A minibinder against ribosomal RNA small subunit methyltransferase E

The starting design is a helical minibinder of 67 residues that lies against a group of helices on ribosomal RNA small subunit methyltransferase E from Lactobacillaceae. All structures and binding effects described here are predicted by computation, and none has been measured.

Target sequence: MQHYFTDNTLGLNETFLMSDDIAHHFISVLRSNNGDKFEIVDSNHKLFIAEVIDKDSSEAKVIEIKNNSVELPVDVTIICGLPKKDKSELIVQKATELGVDHIIFLQTAWSIAQWKNNKASKKINRLSKIVRSAAEQSHRNKIPDVKYLDSINDLLKESYDHKLIAYEESAKKGEKADLINSLNNTKPADSIAAFFGPEGGISPDEVSKLKANGYKTCGLGPRILRTETAPLYFLSSISMWFDLLK

Starting design: MITRKDIEKQVAKDPHDLYELFYLNGYAYEPSMTDVFDRVDDMTDNGASDEDIVEVIEEYPKEQGMM

Folding the sequences together gives this model.
Amino acid sequence: MQHYFTDNTLGLNETFLMSDDIAHHFISVLRSNNGDKFEIVDSNHKLFIAEVIDKDSSEAKVIEIKNNSVELPVDVTIICGLPKKDKSELIVQKATELGVDHIIFLQTAWSIAQWKNNKASKKINRLSKIVRSAAEQSHRNKIPDVKYLDSINDLLKESYDHKLIAYEESAKKGEKADLINSLNNTKPADSIAAFFGPEGGISPDEVSKLKANGYKTCGLGPRILRTETAPLYFLSSISMWFDLLK
Amino acid sequence: MITRKDIEKQVAKDPHDLYELFYLNGYAYEPSMTDVFDRVDDMTDNGASDEDIVEVIEEYPKEQGMM
């Protein structure tokens, strides 16, 4: 069943107009007819089943409320130093599938990529649309947000209940316990954030600033993970912890 | 499937928003799309004509069997 989002609030038995984007995709591209059904998530993150009433006027009706949620019980942020090439698109697509809530791309001292001269705004716009598509395809109850920060000082204004740094020198035995301990201490509705360096790594000064602001280093296992892999490993670990082990 | 008119409409609206063309036609992001996005962004920033931009975009969906 197709899965869409609306900025409007919906209720059972309500008739509404499909947005131009939904009508184009469901009616024109998929060639759906009157009586055909789709999933729609409203502005309150509530999932409904809707039925096409009149395809020519784009009219639909809410016929069912779904009470199930696929969302993680915790608020998850990944913070990525600017990656090279097409990696940011891949990261947001796959992180969305894995249940992320917030994606931050951050200009760091050792990042090779730079998003200058209005490029950040264009890049974020494209990434947000990829996120929307991934949220629809994975049947999420919400669309993650994506944003860009041009300095670590702006990141340090953000508040999280649990704060981690994925750091290669933390590949000692204690680093496994740090990730597990953080997950074990994370309660429903808590926020957890993890920082991931770019291809060039995290500078010692940046690590010191993050640690001074409550970030704890952790390892992500014994093998070195590429920039695009490390955040996905972290999200997979969270999903395993909260969806499967609990 | 994507049509040339779909491409023309997207270029007239905003060539920097090229992923929208694929999204509206039911195609998820694939890494091969980024080269097209970057090329079109560069052409637009350098003042290429809409017709030249449409021609460049059209090459990709033809190669991928999306047209």

The binder's second helix sets Tyr19 and Tyr23 along the target helix spanning Lys129 to Glu136, while binder Tyr29 reaches from a loop toward target Glu89 and Gln93. From the binder's third helix, Asp38 and Asp41 form salt bridges with target Arg126, and Asp45 with target Lys122. Each round alters the template, meaning the best design so far.

The first round changes binder Leu24 to Ile, Pro31 to Lys and Asp45 to Arg. The leucine rests on target Asp21 and His24, the proline grazes Asp86, and the aspartate pairs with Lys122. Computed binding goes down sharply, and the template stays. No reliable pose emerges, so repulsion between the new arginine and target Lys122 is only a possible cause.

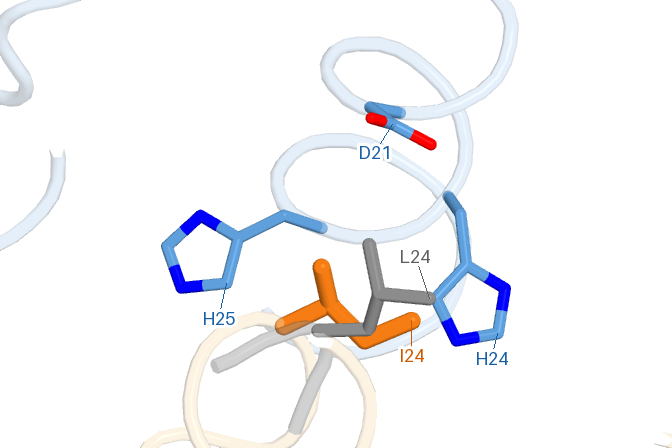
Leu24 to Ile, overlaid on the earlier pose near target Asp21, His24 and His25, with the old side chain gray, the new one orange and target residues blue. Here and below, any dashes link polar atoms that lie close in one sampled model; some don't hold up in repeat predictions, and the text doesn't count them.

Next comes Tyr29 to Trp, at the binder loop position that touches target Glu89, Gln93 and Ile130. The variant is predicted to bind better and becomes the template. Tryptophan keeps a backbone hydrogen bond to target Gln93 and also reaches Asp86 and Leu90, so its larger ring probably covers this patch more fully. Target Arg132 meanwhile trades a salt bridge with binder Glu20 for a hydrogen bond with binder Tyr23.

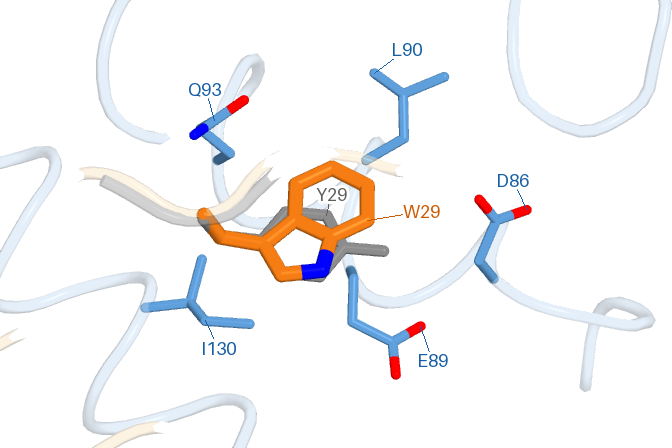
Tyr29 to Trp, with target Asp86, Glu89, Leu90, Gln93 and Ile130.

Round three changes binder Asn25 to Phe and Phe37 to Met. The asparagine hardly reaches target His25 and Val29, and the original phenylalanine lies against Arg126. The pair is computed to be favorable, and both are kept. Binder Phe25 settles on target His24 and Val29, binder Met37 stays against target Arg126, and binder Leu24 gains a backbone hydrogen bond with target His24. Added nonpolar contact may explain the gain, though neither change is tested alone.

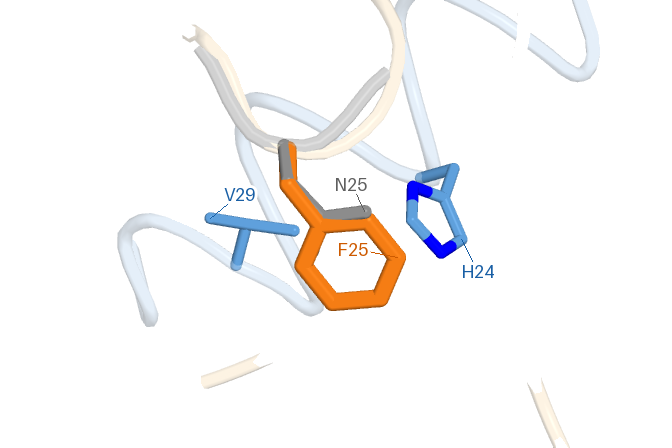
Asn25 to Phe, with target His24 and Val29.

In round four, binder Leu24 to His accompanies Asp38 to Glu. The leucine contacts target Asp21 and His24, and the aspartate pairs with Arg126. This design is predicted to bind worse and is set aside. The histidine hydrogen bonds to target Asp21, but the glutamate loses the salt bridge and merely brushes Lys123. Keeping the charge may not suffice when a longer side chain puts it elsewhere.

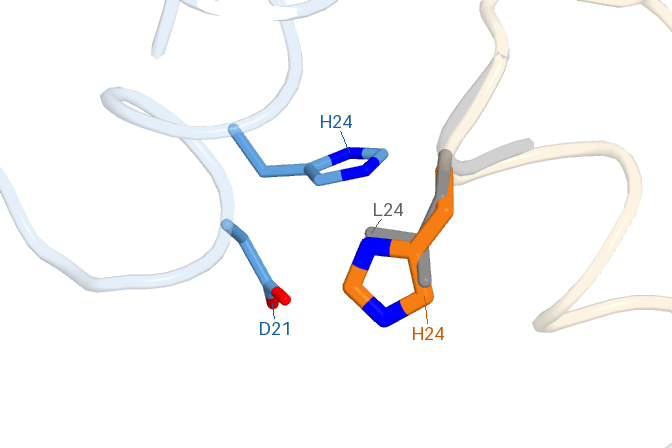
Binder Leu24 to His, with target Asp21 and His24.

Round five combines binder Tyr19 to Phe, Glu20 to Met and Ala28 to Ser. The tyrosine lies on target Lys129 and Ile130 and hydrogen bonds to Ser133. The glutamate pairs with target Lys129 but sits near Asp21, and the alanine skims Gln93, Ser133 and Gln137. Computed binding goes up, and all three enter the template. Phenylalanine touches the same residues as the tyrosine, methionine leans on target Lys129, and serine remains peripheral. Relief of repulsion from target Asp21 plausibly helps, but the credit cannot be divided.

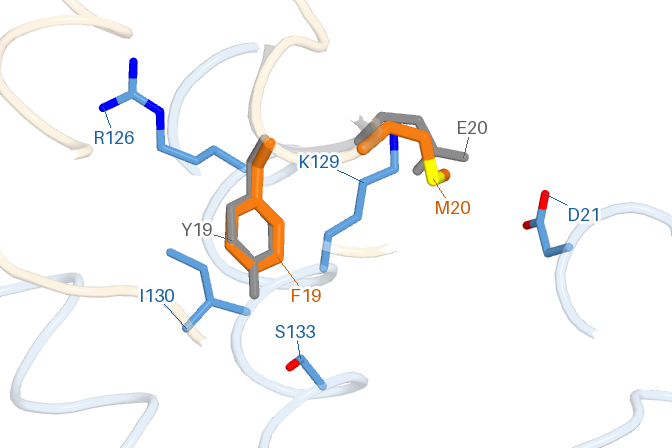
Tyr19 to Phe and Glu20 to Met, with target Asp21, Lys129, Ile130 and Ser133.

Binder Asp17 to Trp then replaces a loop residue that forms a salt bridge with target Lys129. The change is computed to be strongly unfavorable and is dropped. The variant cannot be placed with confidence. Loss of the remaining charged partner for that lysine, or the bulk of the ring, could be responsible.

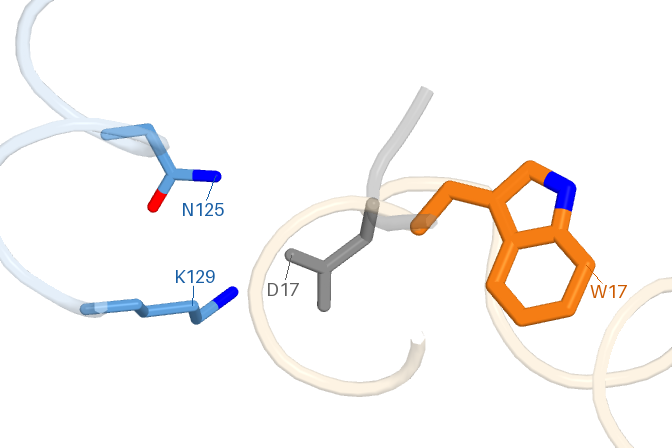
Asp17 to Trp, overlaid on the earlier pose near target Asn125 and Lys129.

Round seven makes binder Tyr23 to Ile and Leu24 to Ala. The tyrosine lies against target Ser133 and hydrogen bonds to Glu136, while the leucine covers Asp21 and His24. Computed binding goes down, leaving the template in place. Isoleucine only grazes target His25 and Ser133, and alanine retains just the backbone hydrogen bond. The smaller side chains probably give up too much contact, including the bond to target Glu136.

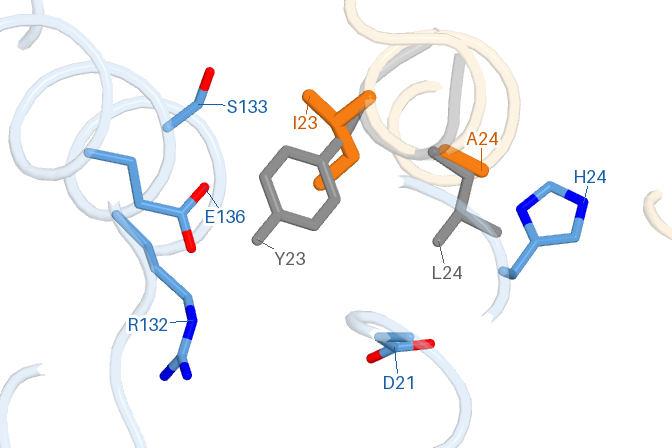
Tyr23 to Ile and Leu24 to Ala, with target Asp21, His24, Ser133 and Glu136.

The eighth round changes binder Phe19 to Leu and Asp45 to Ala. The ring sits on target Lys129, Ile130 and Ser133, and the acid pairs with Lys122. The result is predicted to bind far worse and is not kept. Leucine touches target Arg126 in place of Ser133, and alanine makes no lasting contact. Target Lys122 loses both its salt bridge and its contact with binder His16, so the interface may be weakened in two places.

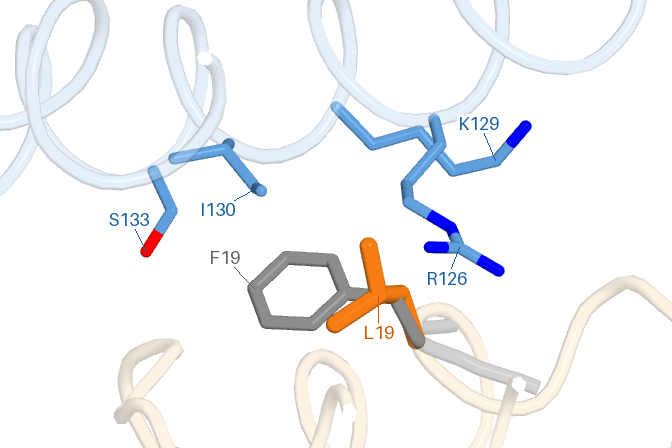
Phe19 to Leu, with target Arg126, Lys129, Ile130 and Ser133.

Round nine pairs binder Tyr23 to Phe with Tyr27 to Arg. The first tyrosine bonds to target Glu136, and the second scarcely meets Ser133. Computed binding goes down steeply, so the template stands. The arginine forms salt bridges with target Asp21 and Glu136, but the pose shifts, the phenylalanine is left almost without contact, and binder Asp17, Phe19 and Leu24 each lose some packing. The new charge pairs apparently cannot repay that disruption.

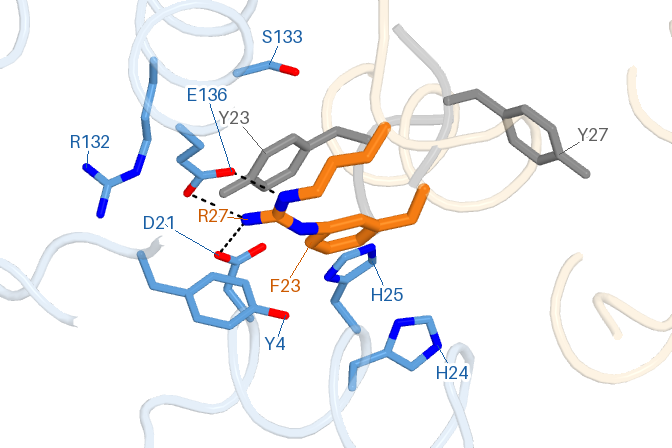
Tyr23 to Phe and Tyr27 to Arg, with target Tyr4, Asp21, His25, Ser133 and Glu136.

Binder Leu24 to Asn follows, replacing the side chain that rests on target Asp21 and His24. Computed binding is essentially unchanged, and the template keeps leucine. Only the backbone hydrogen bond to target His24 remains, suggesting that the leucine's packing adds little. By inference, the losses in rounds four and seven owe more to binder positions 38 and 23.

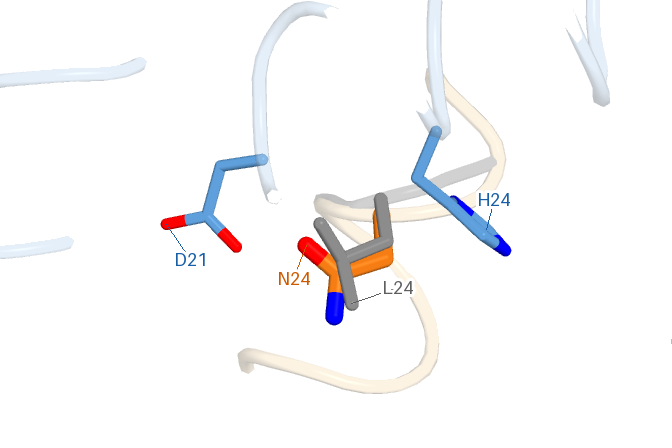
Leu24 to Asn, with target Asp21 and His24.

Round eleven joins binder Phe19 to Leu with Tyr23 to Phe, altering both rings that lie along target Lys129 to Glu136. The combination is computed to be highly unfavorable and is discarded. Leucine holds only target Ile130, while the new phenylalanine leaves Glu136 for Lys129, Ile130 and Ser133. The tyrosine's hydroxyl may help fix its ring in place, although the smaller neighbor could also invite the move.

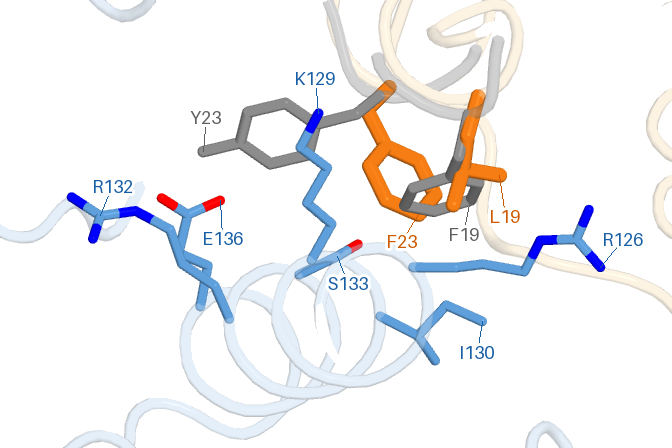
Phe19 to Leu and Tyr23 to Phe, with target Lys129, Ile130, Ser133 and Glu136.

In round twelve, binder Phe25 to Tyr adds a hydroxyl to the ring on target His24 and Val29. The variant is predicted to bind about as well, and the template is retained. Tyrosine touches the same residues, so the ring seems to be the useful part.

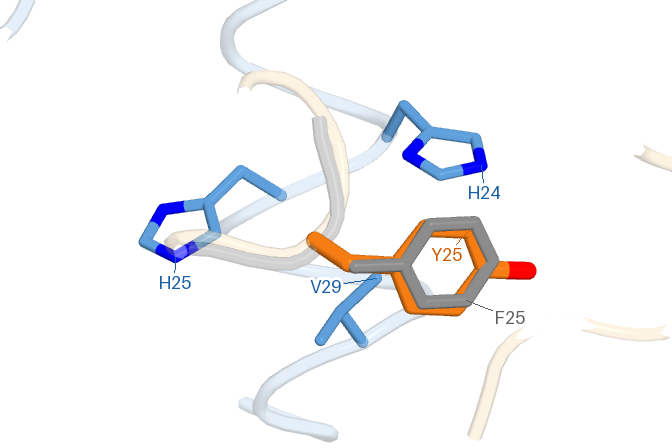
Phe25 to Tyr, with target His24, His25 and Val29.

Round thirteen tries binder Leu24 to Arg with Trp29 to Tyr. The leucine touches target Asp21 and His24, and the tryptophan spans Asp86, Glu89, Leu90, Gln93 and Ile130. Computed binding stays about level, and neither change is adopted. Arginine forms salt bridges with target Asp20 and Asp21, while tyrosine gives up Asp86 and Leu90. Given round two, a gain from the arginine may offset a loss from the smaller ring.

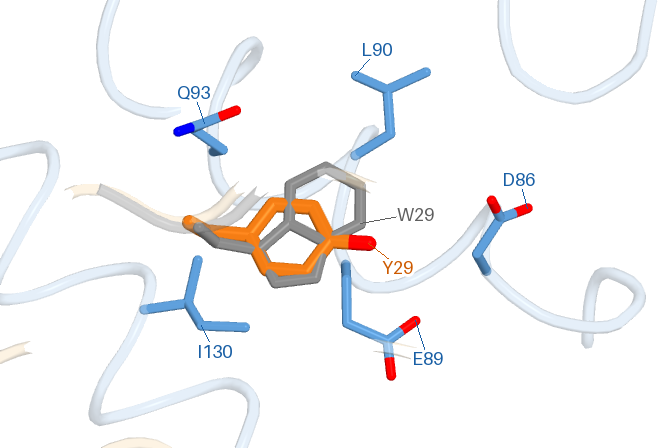
Trp29 to Tyr, with target Asp86, Glu89, Leu90, Gln93 and Ile130.

Binder Asp41 to Arg next reverses the charge of a residue paired with target Arg126. This variant is predicted to bind much worse and is left behind. Two positive side chains now sit close together, and binder Asp45 loses its bridge to target Lys122. Repulsion probably unsettles this stretch of the third helix.

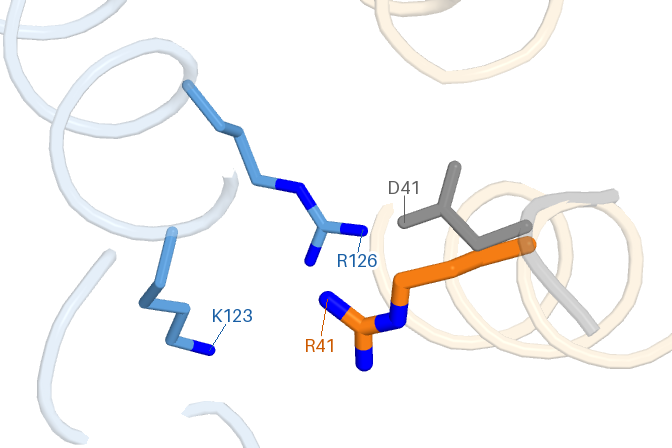
Asp41 to Arg, with target Lys123 and Arg126.

Round fifteen changes binder Phe25 to Leu, Thr34 to Tyr and Asp41 to Gln. The phenylalanine covers target His24 and Val29, the threonine meets Asp86, and the aspartate pairs with Arg126. Together the changes are computed to be very unfavorable, and the template holds. There is no dependable pose to show whether lost packing, added bulk or lost charge is responsible.

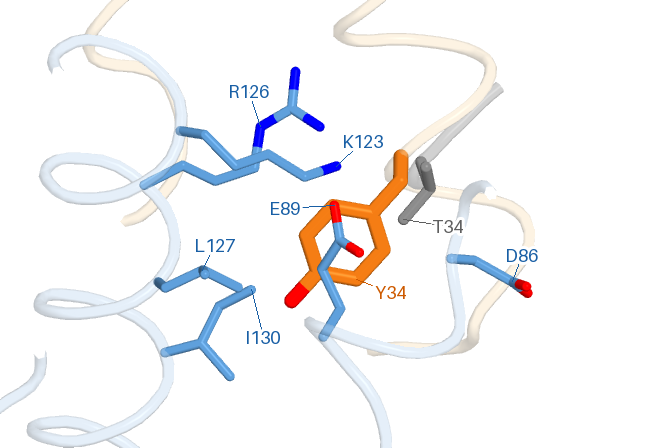
Thr34 to Tyr, overlaid on the earlier pose near target Asp86, Glu89, Arg126 and Ile130.

The best design is the template from round five, carrying Tyr19 to Phe, Glu20 to Met, Asn25 to Phe, Ala28 to Ser, Tyr29 to Trp and Phe37 to Met. It is predicted to bind far better than the start, with a confidently modelled interface.

Final design: MITRKDIEKQVAKDPHDLFMLFYLFGYSWEPSMTDVMDRVDDMTDNGASDEDIVEVIEEYPKEQGMM

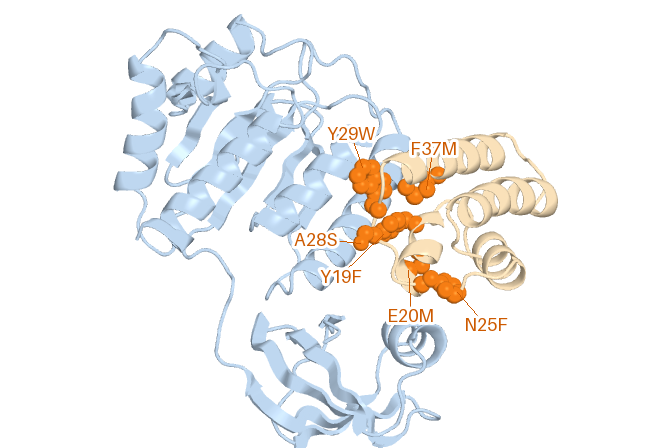
The final complex, with the target pale blue, the binder pale orange and side chains that differ from the start as orange spheres.

Against this target, the predictions favor aromatic packing flanked by acids. On the binder, that means Trp29 over target Leu90 and its neighbors, Phe or Tyr at 25 against target His24 and Val29, a ring at 19 on target Ile130, and Tyr23 bonded to target Glu136. They also favor aspartates at binder positions 17, 38, 41 and 45, facing target Lys129, Arg126 and Lys122. Single changes support Trp29, Asp17 and Asp41, while the other preferences, including uncharged Met20, rest on combined changes. Binder position 24 tolerates some variety. The predictions argue against shrinking the rings at 19 and 23, removing the hydroxyl at 23, or replacing the aspartates, particularly with a positive charge facing the target's basic helix.